Side-chain replacements in a minibinder against a DjlA N-terminal domain protein

The surface that this binder covers is built mostly from helices, with a few loop residues, and carries nonpolar, polar and charged side chains. It belongs to a co-chaperone DjlA N-terminal domain-containing protein from Alphaproteobacteria.

Target sequence: MFTSFKNIFKNTNVKVESPNDEYKVACTALLCEAASMDGVFDENEKKLILVLIQKQFNVDASEANKIYNEGKNLAENSSQLYGFTRIIKESWEIEKRITLLEMLWELAYVDGELDAAEDMLIRRIAGLIHVEDRDRIEAKQKVLNKINN

The starting design, a helical minibinder of 93 residues: SLPEELKRRFLEAFEEVAKANKKEIGKSIEEGNEGRTDILTEDLIIAMIVKIMTMEKLERNKQRGNEQKQIAVARVGISIQERLMGMVQELAQ

Structure prediction before any mutation:
């Protein structure tokens, strides 16, 4: 796990000063790569990513710009970004994983509409984090009882 | 639209990370590596998905002129991201 993460940064020559900075740069690189889907990275997508960095990582605008530049550089210079980290299922308790699904269901139902893409996304995430269908369905029902009742 | 394509590409990235992690499960167990870094990465990927879903719902309700649903989506999206960020910071300590 840790070795794969270091290998990604080694291949890109990105200087990372602390372990907490490593995950911030990696997540920003994933955002930049996703935003580059059409080959054009516009100013609106940059502004969105900078806001996400500031709020998600609790950093000021100056540090957010630093993280952004390092993450963008990593995304542009690495074809192996998808393999740099893995989700650790053995270190998460099942209750924490179920809580994450409940948050996704809260968002999915907040406007009274669940579309098929959102439903498929949450089901796919549940499978990837090893939450059984029974627990996923119960989490969904728990959220529906809180929001739509 | 761009938000839908962004979500699709993000899901593909998430699946590739998950596939790579399948190969690393055996190495992680053998090396006794700390799970905190991997939990942080997983939480951040989920936080990005939450942000993308929130943006899509905000845009949809804006186009339909539903101000109350826009407010509800924004509140829930921000609340979820704050809760996820708190979990990430807690685990990083």

All structures here are computer predictions, and each outcome is calculated from the modelled interface, not measured. Every mutant is made from the running best, initially the starting design, and compared with it.

What does aspartate in place of Arg83, in binder helix 3, do? The starting design cannot be placed reliably on the target, so the arginine's partners are unknown.

Prediction: The mutant is expected to bind worse and is set aside. It also lacks a dependable placement, so contacts cannot explain the cost of reversing this charge.

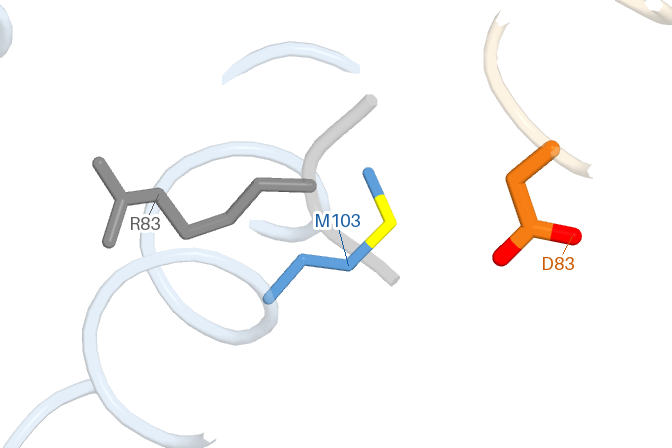
Aspartate (orange) in place of binder Arg83 (gray), with target Met103 (blue). Here and below, any dashes link polar atoms that lie close in one sampled model; some don't hold up in repeat predictions, and the text doesn't count them.

How does the design fare with glutamine in place of Leu84, the next residue of helix 3, whose contacts are equally uncertain?

Prediction: The computed effect is negative, and leucine stays. The binding geometry remains unresolved, so a need for nonpolar character here is only a guess.

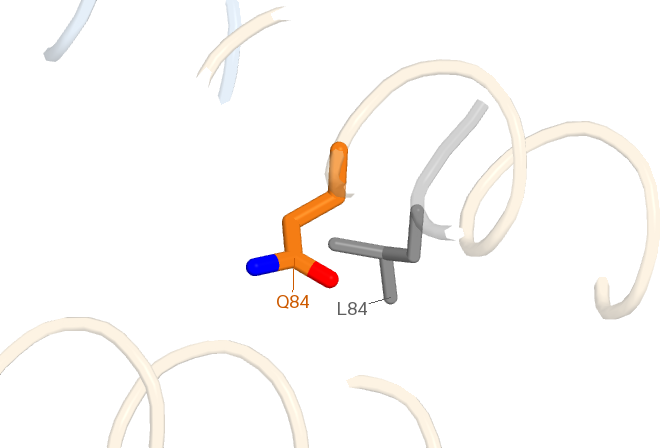
Glutamine in place of binder Leu84, with no target residue near enough to draw.

What follows from threonine in place of Lys57, a helix 2 residue with no assignable partners in the starting design?

Prediction: Modelled binding is about the same, so lysine is retained. The threonine only grazes target Glu118, apparently too little to matter.

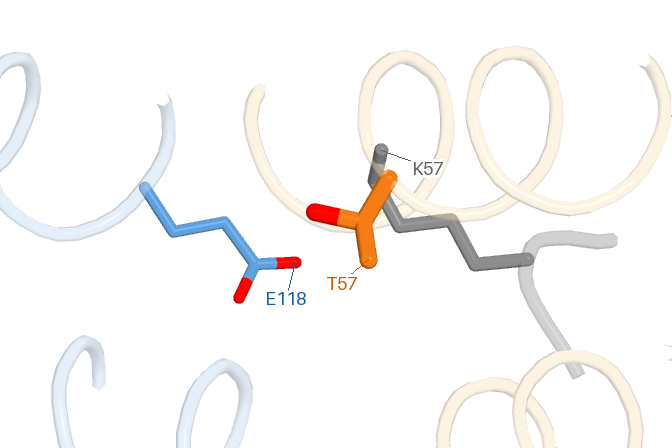
Threonine in place of binder Lys57, with target Glu118.

What about alanine in place of Asp38, earlier in helix 2 and likewise without trustworthy contacts?

Prediction: This mutant is predicted to bind far more tightly and becomes the running best. The binder now takes a defined position, with Ala38 against target Phe84 and Ile88. Burying a carboxylate beside such nonpolar residues strips away its water without supplying a partner, so removing the charge probably lets the helix settle.

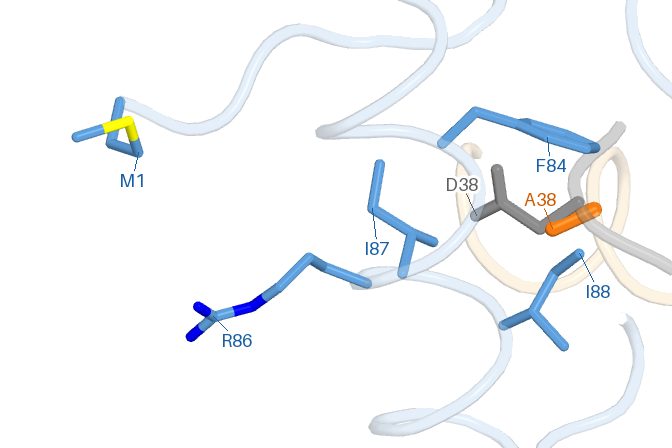
Alanine in place of binder Asp38, with target Phe84, Ile87 and Ile88.

In helix 2, binder Ile45 rests on target Leu30 and Leu128. What happens with alanine in place of Ile45?

Prediction: The predicted effect is strongly positive, and Ala45 is carried forward with Ala38. Alanine keeps the Leu30 contact and gives up Leu128. Binder Phe14 now meets target Leu52, while binder Glu15 gains a salt bridge to target Lys55 and a hydrogen bond to Gln56. Binder Ile29, Glu34 and Ala38 lose touch with target Lys6, Ile87 and Ile88, respectively. Such widespread changes suggest that isoleucine is too bulky here and that alanine lets the whole binder reseat.

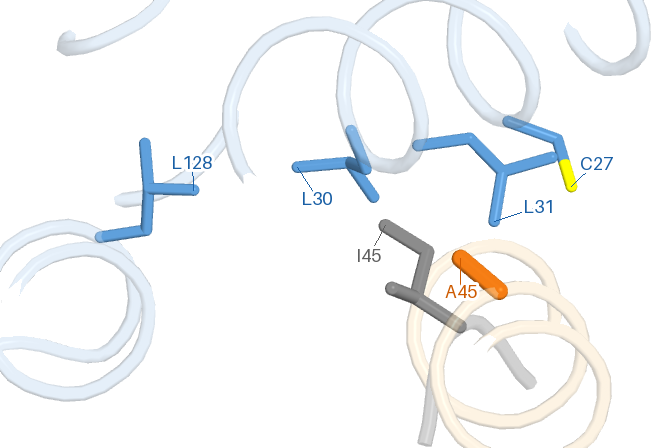
Alanine in place of binder Ile45, with target Cys27, Leu30, Leu31 and Leu128.

Binder Val73, in helix 3, lies against target Val110 and Asp111. What is the effect of tryptophan in place of Val73?

Prediction: Binding is predicted to be far weaker, so valine remains. The binder no longer has a reliable position on the target. The large indole ring probably cannot fit where valine sits.

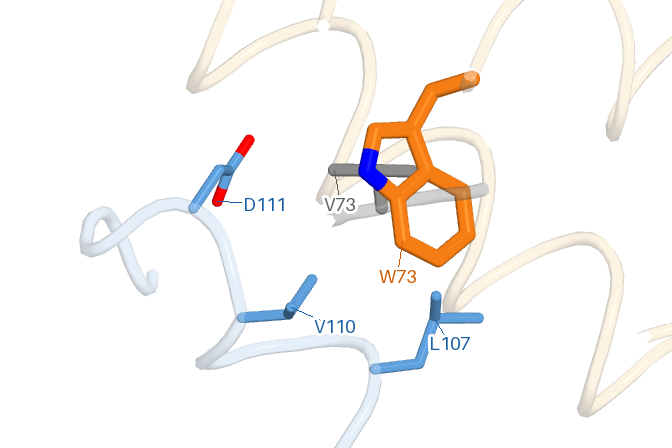
Tryptophan in place of binder Val73, with target Leu107, Val110 and Asp111.

How does phenylalanine in place of Glu42 perform, given that this helix 2 glutamate touches target Leu30 and Ile88?

Prediction: The replacement is predicted to be helpful, and Phe42 joins the running best. The ring keeps those contacts and also reaches target Trp92, Leu100, Ile125 and Ile129. Elsewhere, binder Val50 gains target Leu107, while binder Ala38 and Asp43 part from target Phe5 and Trp92, respectively. The likely benefit is that a hydrophobic ring fills a greasy pocket poorly suited to a charge.

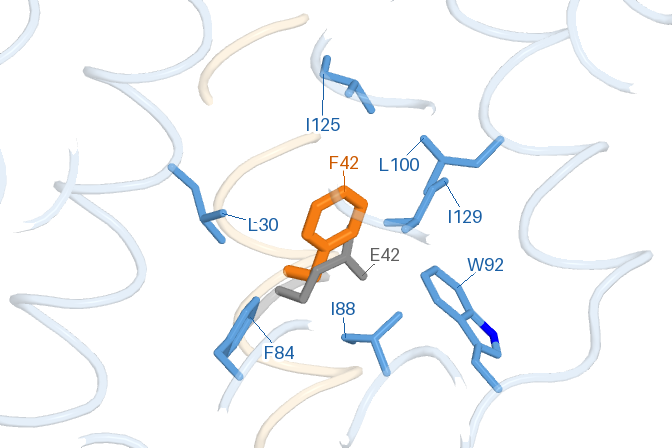
Phenylalanine in place of binder Glu42, with target Leu30, Ile88, Trp92, Leu100, Ile125 and Ile129.

Binder Ile29, in helix 1, only brushes target Phe2, Pro19, Asn20 and Tyr23. What does leucine in place of Ile29 do?

Prediction: Computed binding hardly changes, and isoleucine is kept. Leucine skims the same residues except Phe2, and binder Glu56 is no longer close to target Glu45. Exchanging similar side chains at so loose a contact plausibly matters little.

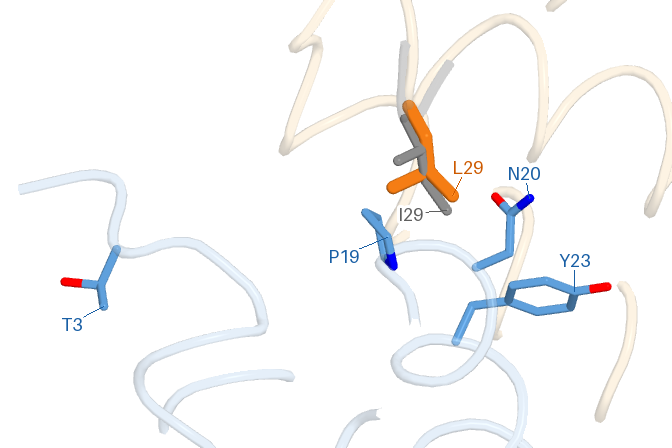
Leucine in place of binder Ile29, with target Pro19, Asn20 and Tyr23.

Binder Glu56, in helix 2, sits near another negative charge, target Glu45. What comes of arginine in place of Glu56?

Prediction: The predicted effect is neutral, leaving the running best as it is. Arginine does form a salt bridge with Glu45. Water may screen this site, making both the old repulsion and the new attraction small.

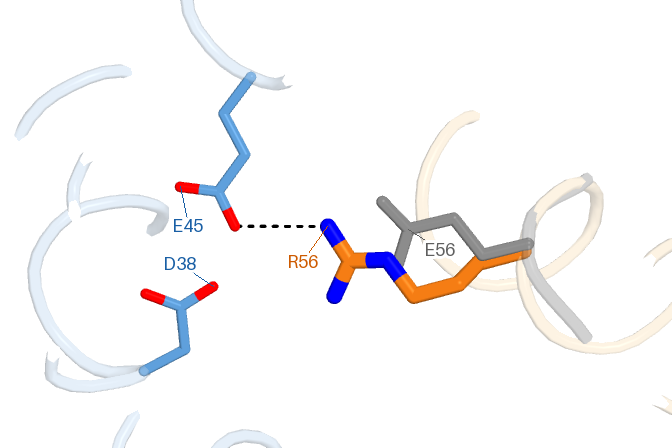
Arginine in place of binder Glu56, with target Asp38 and Glu45.

What happens with glycine in place of Thr37, a helix 2 residue in faint contact with target Phe5?

Prediction: This is predicted to be harmless, but it is not adopted. Glycine has no consistent target partner, and binder Lys22 stops packing against target Gln56. The threonine seems to contribute little.

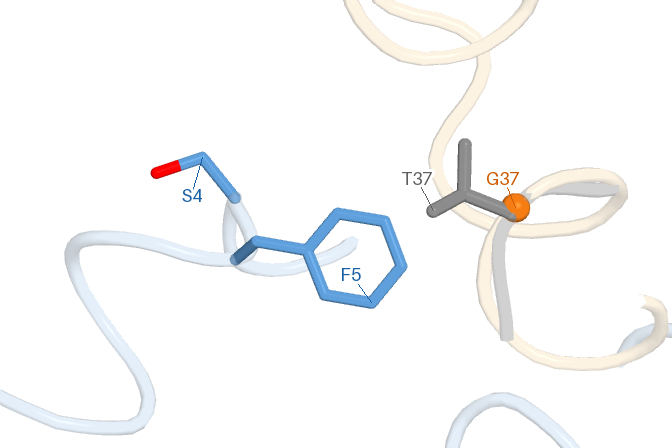
Glycine in place of binder Thr37, with target Ser4 and Phe5.

In the running best, Ala38 of helix 2 meets target Phe84 and Ile87. How does valine in place of Ala38 compare?

Prediction: The two are expected to bind about equally, and alanine stays. Valine adds target Phe5 and Ile88, while binder Lys22 loses its packing on target Gln56. This fits the idea that shedding aspartate matters more here than adding nonpolar surface.

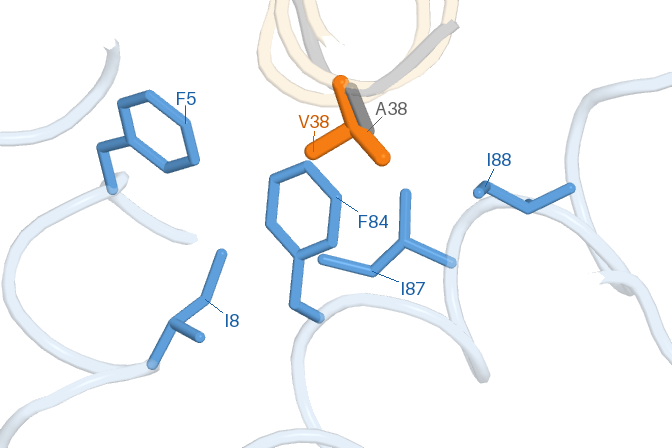
Valine in place of binder Ala38, with target Phe5, Phe84, Ile87 and Ile88.

Binder Met48 extends from helix 2 to target Cys27, Leu31, Leu52, Gln56 and Phe57. What results from glycine in place of Met48?

Prediction: The mutant is predicted to bind far worse and is dropped. Glycine scarcely reaches Leu52 and Gln56. Binder Glu15 and Lys22 lose their hydrogen bonds to target Gln56, although binder Leu44 gains target Tyr23. Removing methionine probably leaves a cavity and loosens the nearby polar contacts, and glycine may also destabilize the helix.

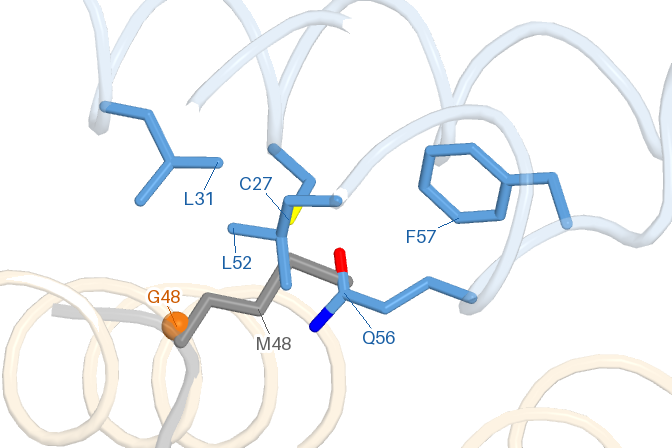
Glycine in place of binder Met48, with target Cys27, Leu31, Leu52, Gln56 and Phe57.

Binder Thr41, in helix 2, contacts target Tyr23, Ala26, Cys27 and Phe84. What does phenylalanine in place of Thr41 do?

Prediction: It is predicted to be harmful, so threonine is retained. The ring keeps Tyr23 and Cys27 but loses Ala26 and Phe84. Binder Ile25, Met48 and Ile49 also lose packing, while binder Thr37 gains target Tyr23 and binder Arg60 pairs with target Glu113. The ring seems too large for this site, shifting its neighbours off their partners.

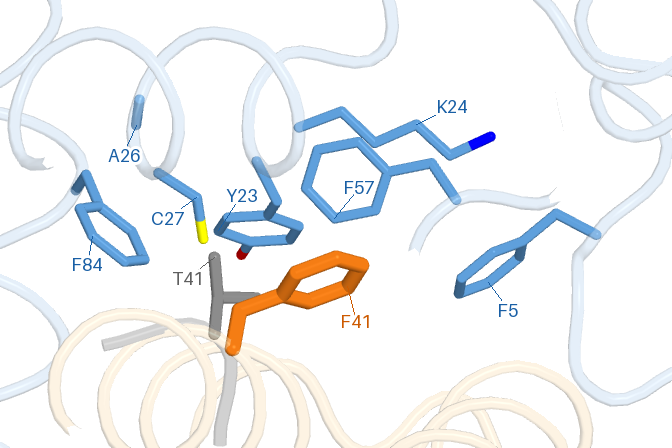
Phenylalanine in place of binder Thr41, with target Tyr23, Ala26, Cys27 and Phe84.

Binder Arg83 of helix 3 now leans on target Met103 and forms a salt bridge with Glu106. What about tyrosine in place of Arg83?

Prediction: Modelled binding is essentially unchanged, and arginine stays. Tyrosine lies along target Thr99, Leu100 and Met103 and hydrogen-bonds to the backbone of Lys96. These contacts may offset the loss of the salt bridge and of some packing by binder Thr41 and Val50. Aspartate, tried earlier, would offer little packing and could repel Glu106.

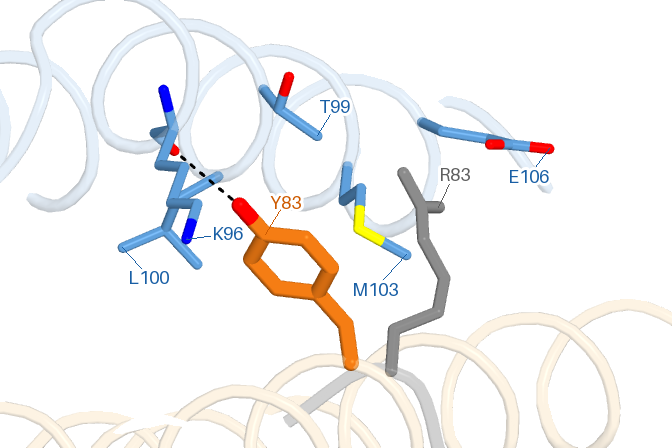
Tyrosine in place of binder Arg83, with target Lys96, Thr99, Leu100, Met103 and Glu106.

Binder Met53, in helix 2, touches target Leu107 and Glu118. How does isoleucine in place of Met53 fare?

Prediction: The computed effect is negligible, so methionine remains. Isoleucine holds Leu107 but not Glu118. Binder Arg60 gains a salt bridge to target Glu113 while binder Lys22 and Thr41 lose some packing, and these changes may cancel.

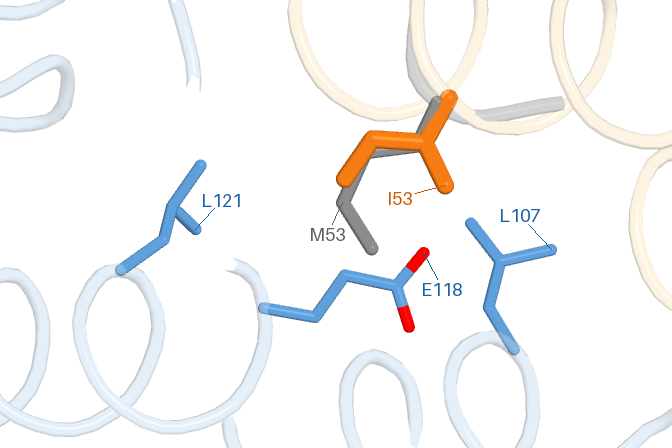
Isoleucine in place of binder Met53, with target Leu107, Glu118 and Leu121.

The best design overall carries Ala38, Phe42 and Ala45, and is predicted to bind far better than the starting design.

Its sequence: SLPEELKRRFLEAFEEVAKANKKEIGKSIEEGNEGRTAILTFDLAIAMIVKIMTMEKLERNKQRGNEQKQIAVARVGISIQERLMGMVQELAQ

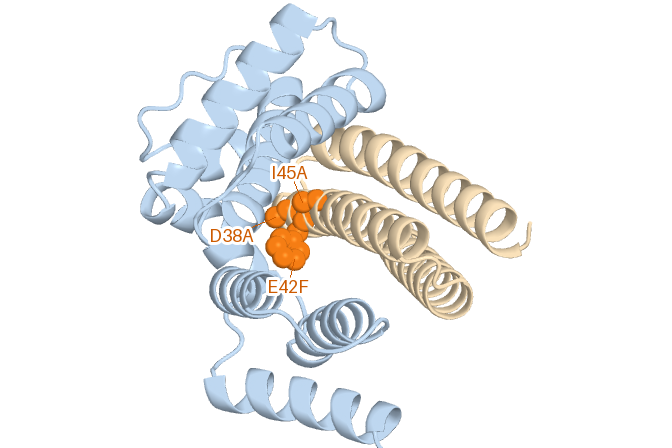
The final complex, with the target pale blue, the binder pale orange and the side chains that differ from the start as orange spheres.

Against this target, the predictions favor a largely nonpolar face on binder helix 2, with each side chain sized to its site. That means alanine or valine at 38, a small residue at 45, an aromatic ring at 42 for the pocket around target Leu30 and Trp92, and a long hydrophobic side chain at 48. Compact residues are preferred at 41 and at 73 in helix 3. Around this core, the final model pairs binder Glu15 with target Lys55, and binder Lys57 with target Asp111 and Glu118, though no mutant establishes the worth of these salt bridges.

The predictions disfavor acidic residues at binder positions 38 and 42, extra bulk at 41, 45 and 73, and glycine at 48. Aspartate at 83 and glutamine at 84 also fare worse, though only tested in the poorly placed starting design. The replacements tried at 29, 37, 53 and 56, and tyrosine at 83, are tolerated without gain, so an added contact or salt bridge alone does not ensure tighter predicted binding.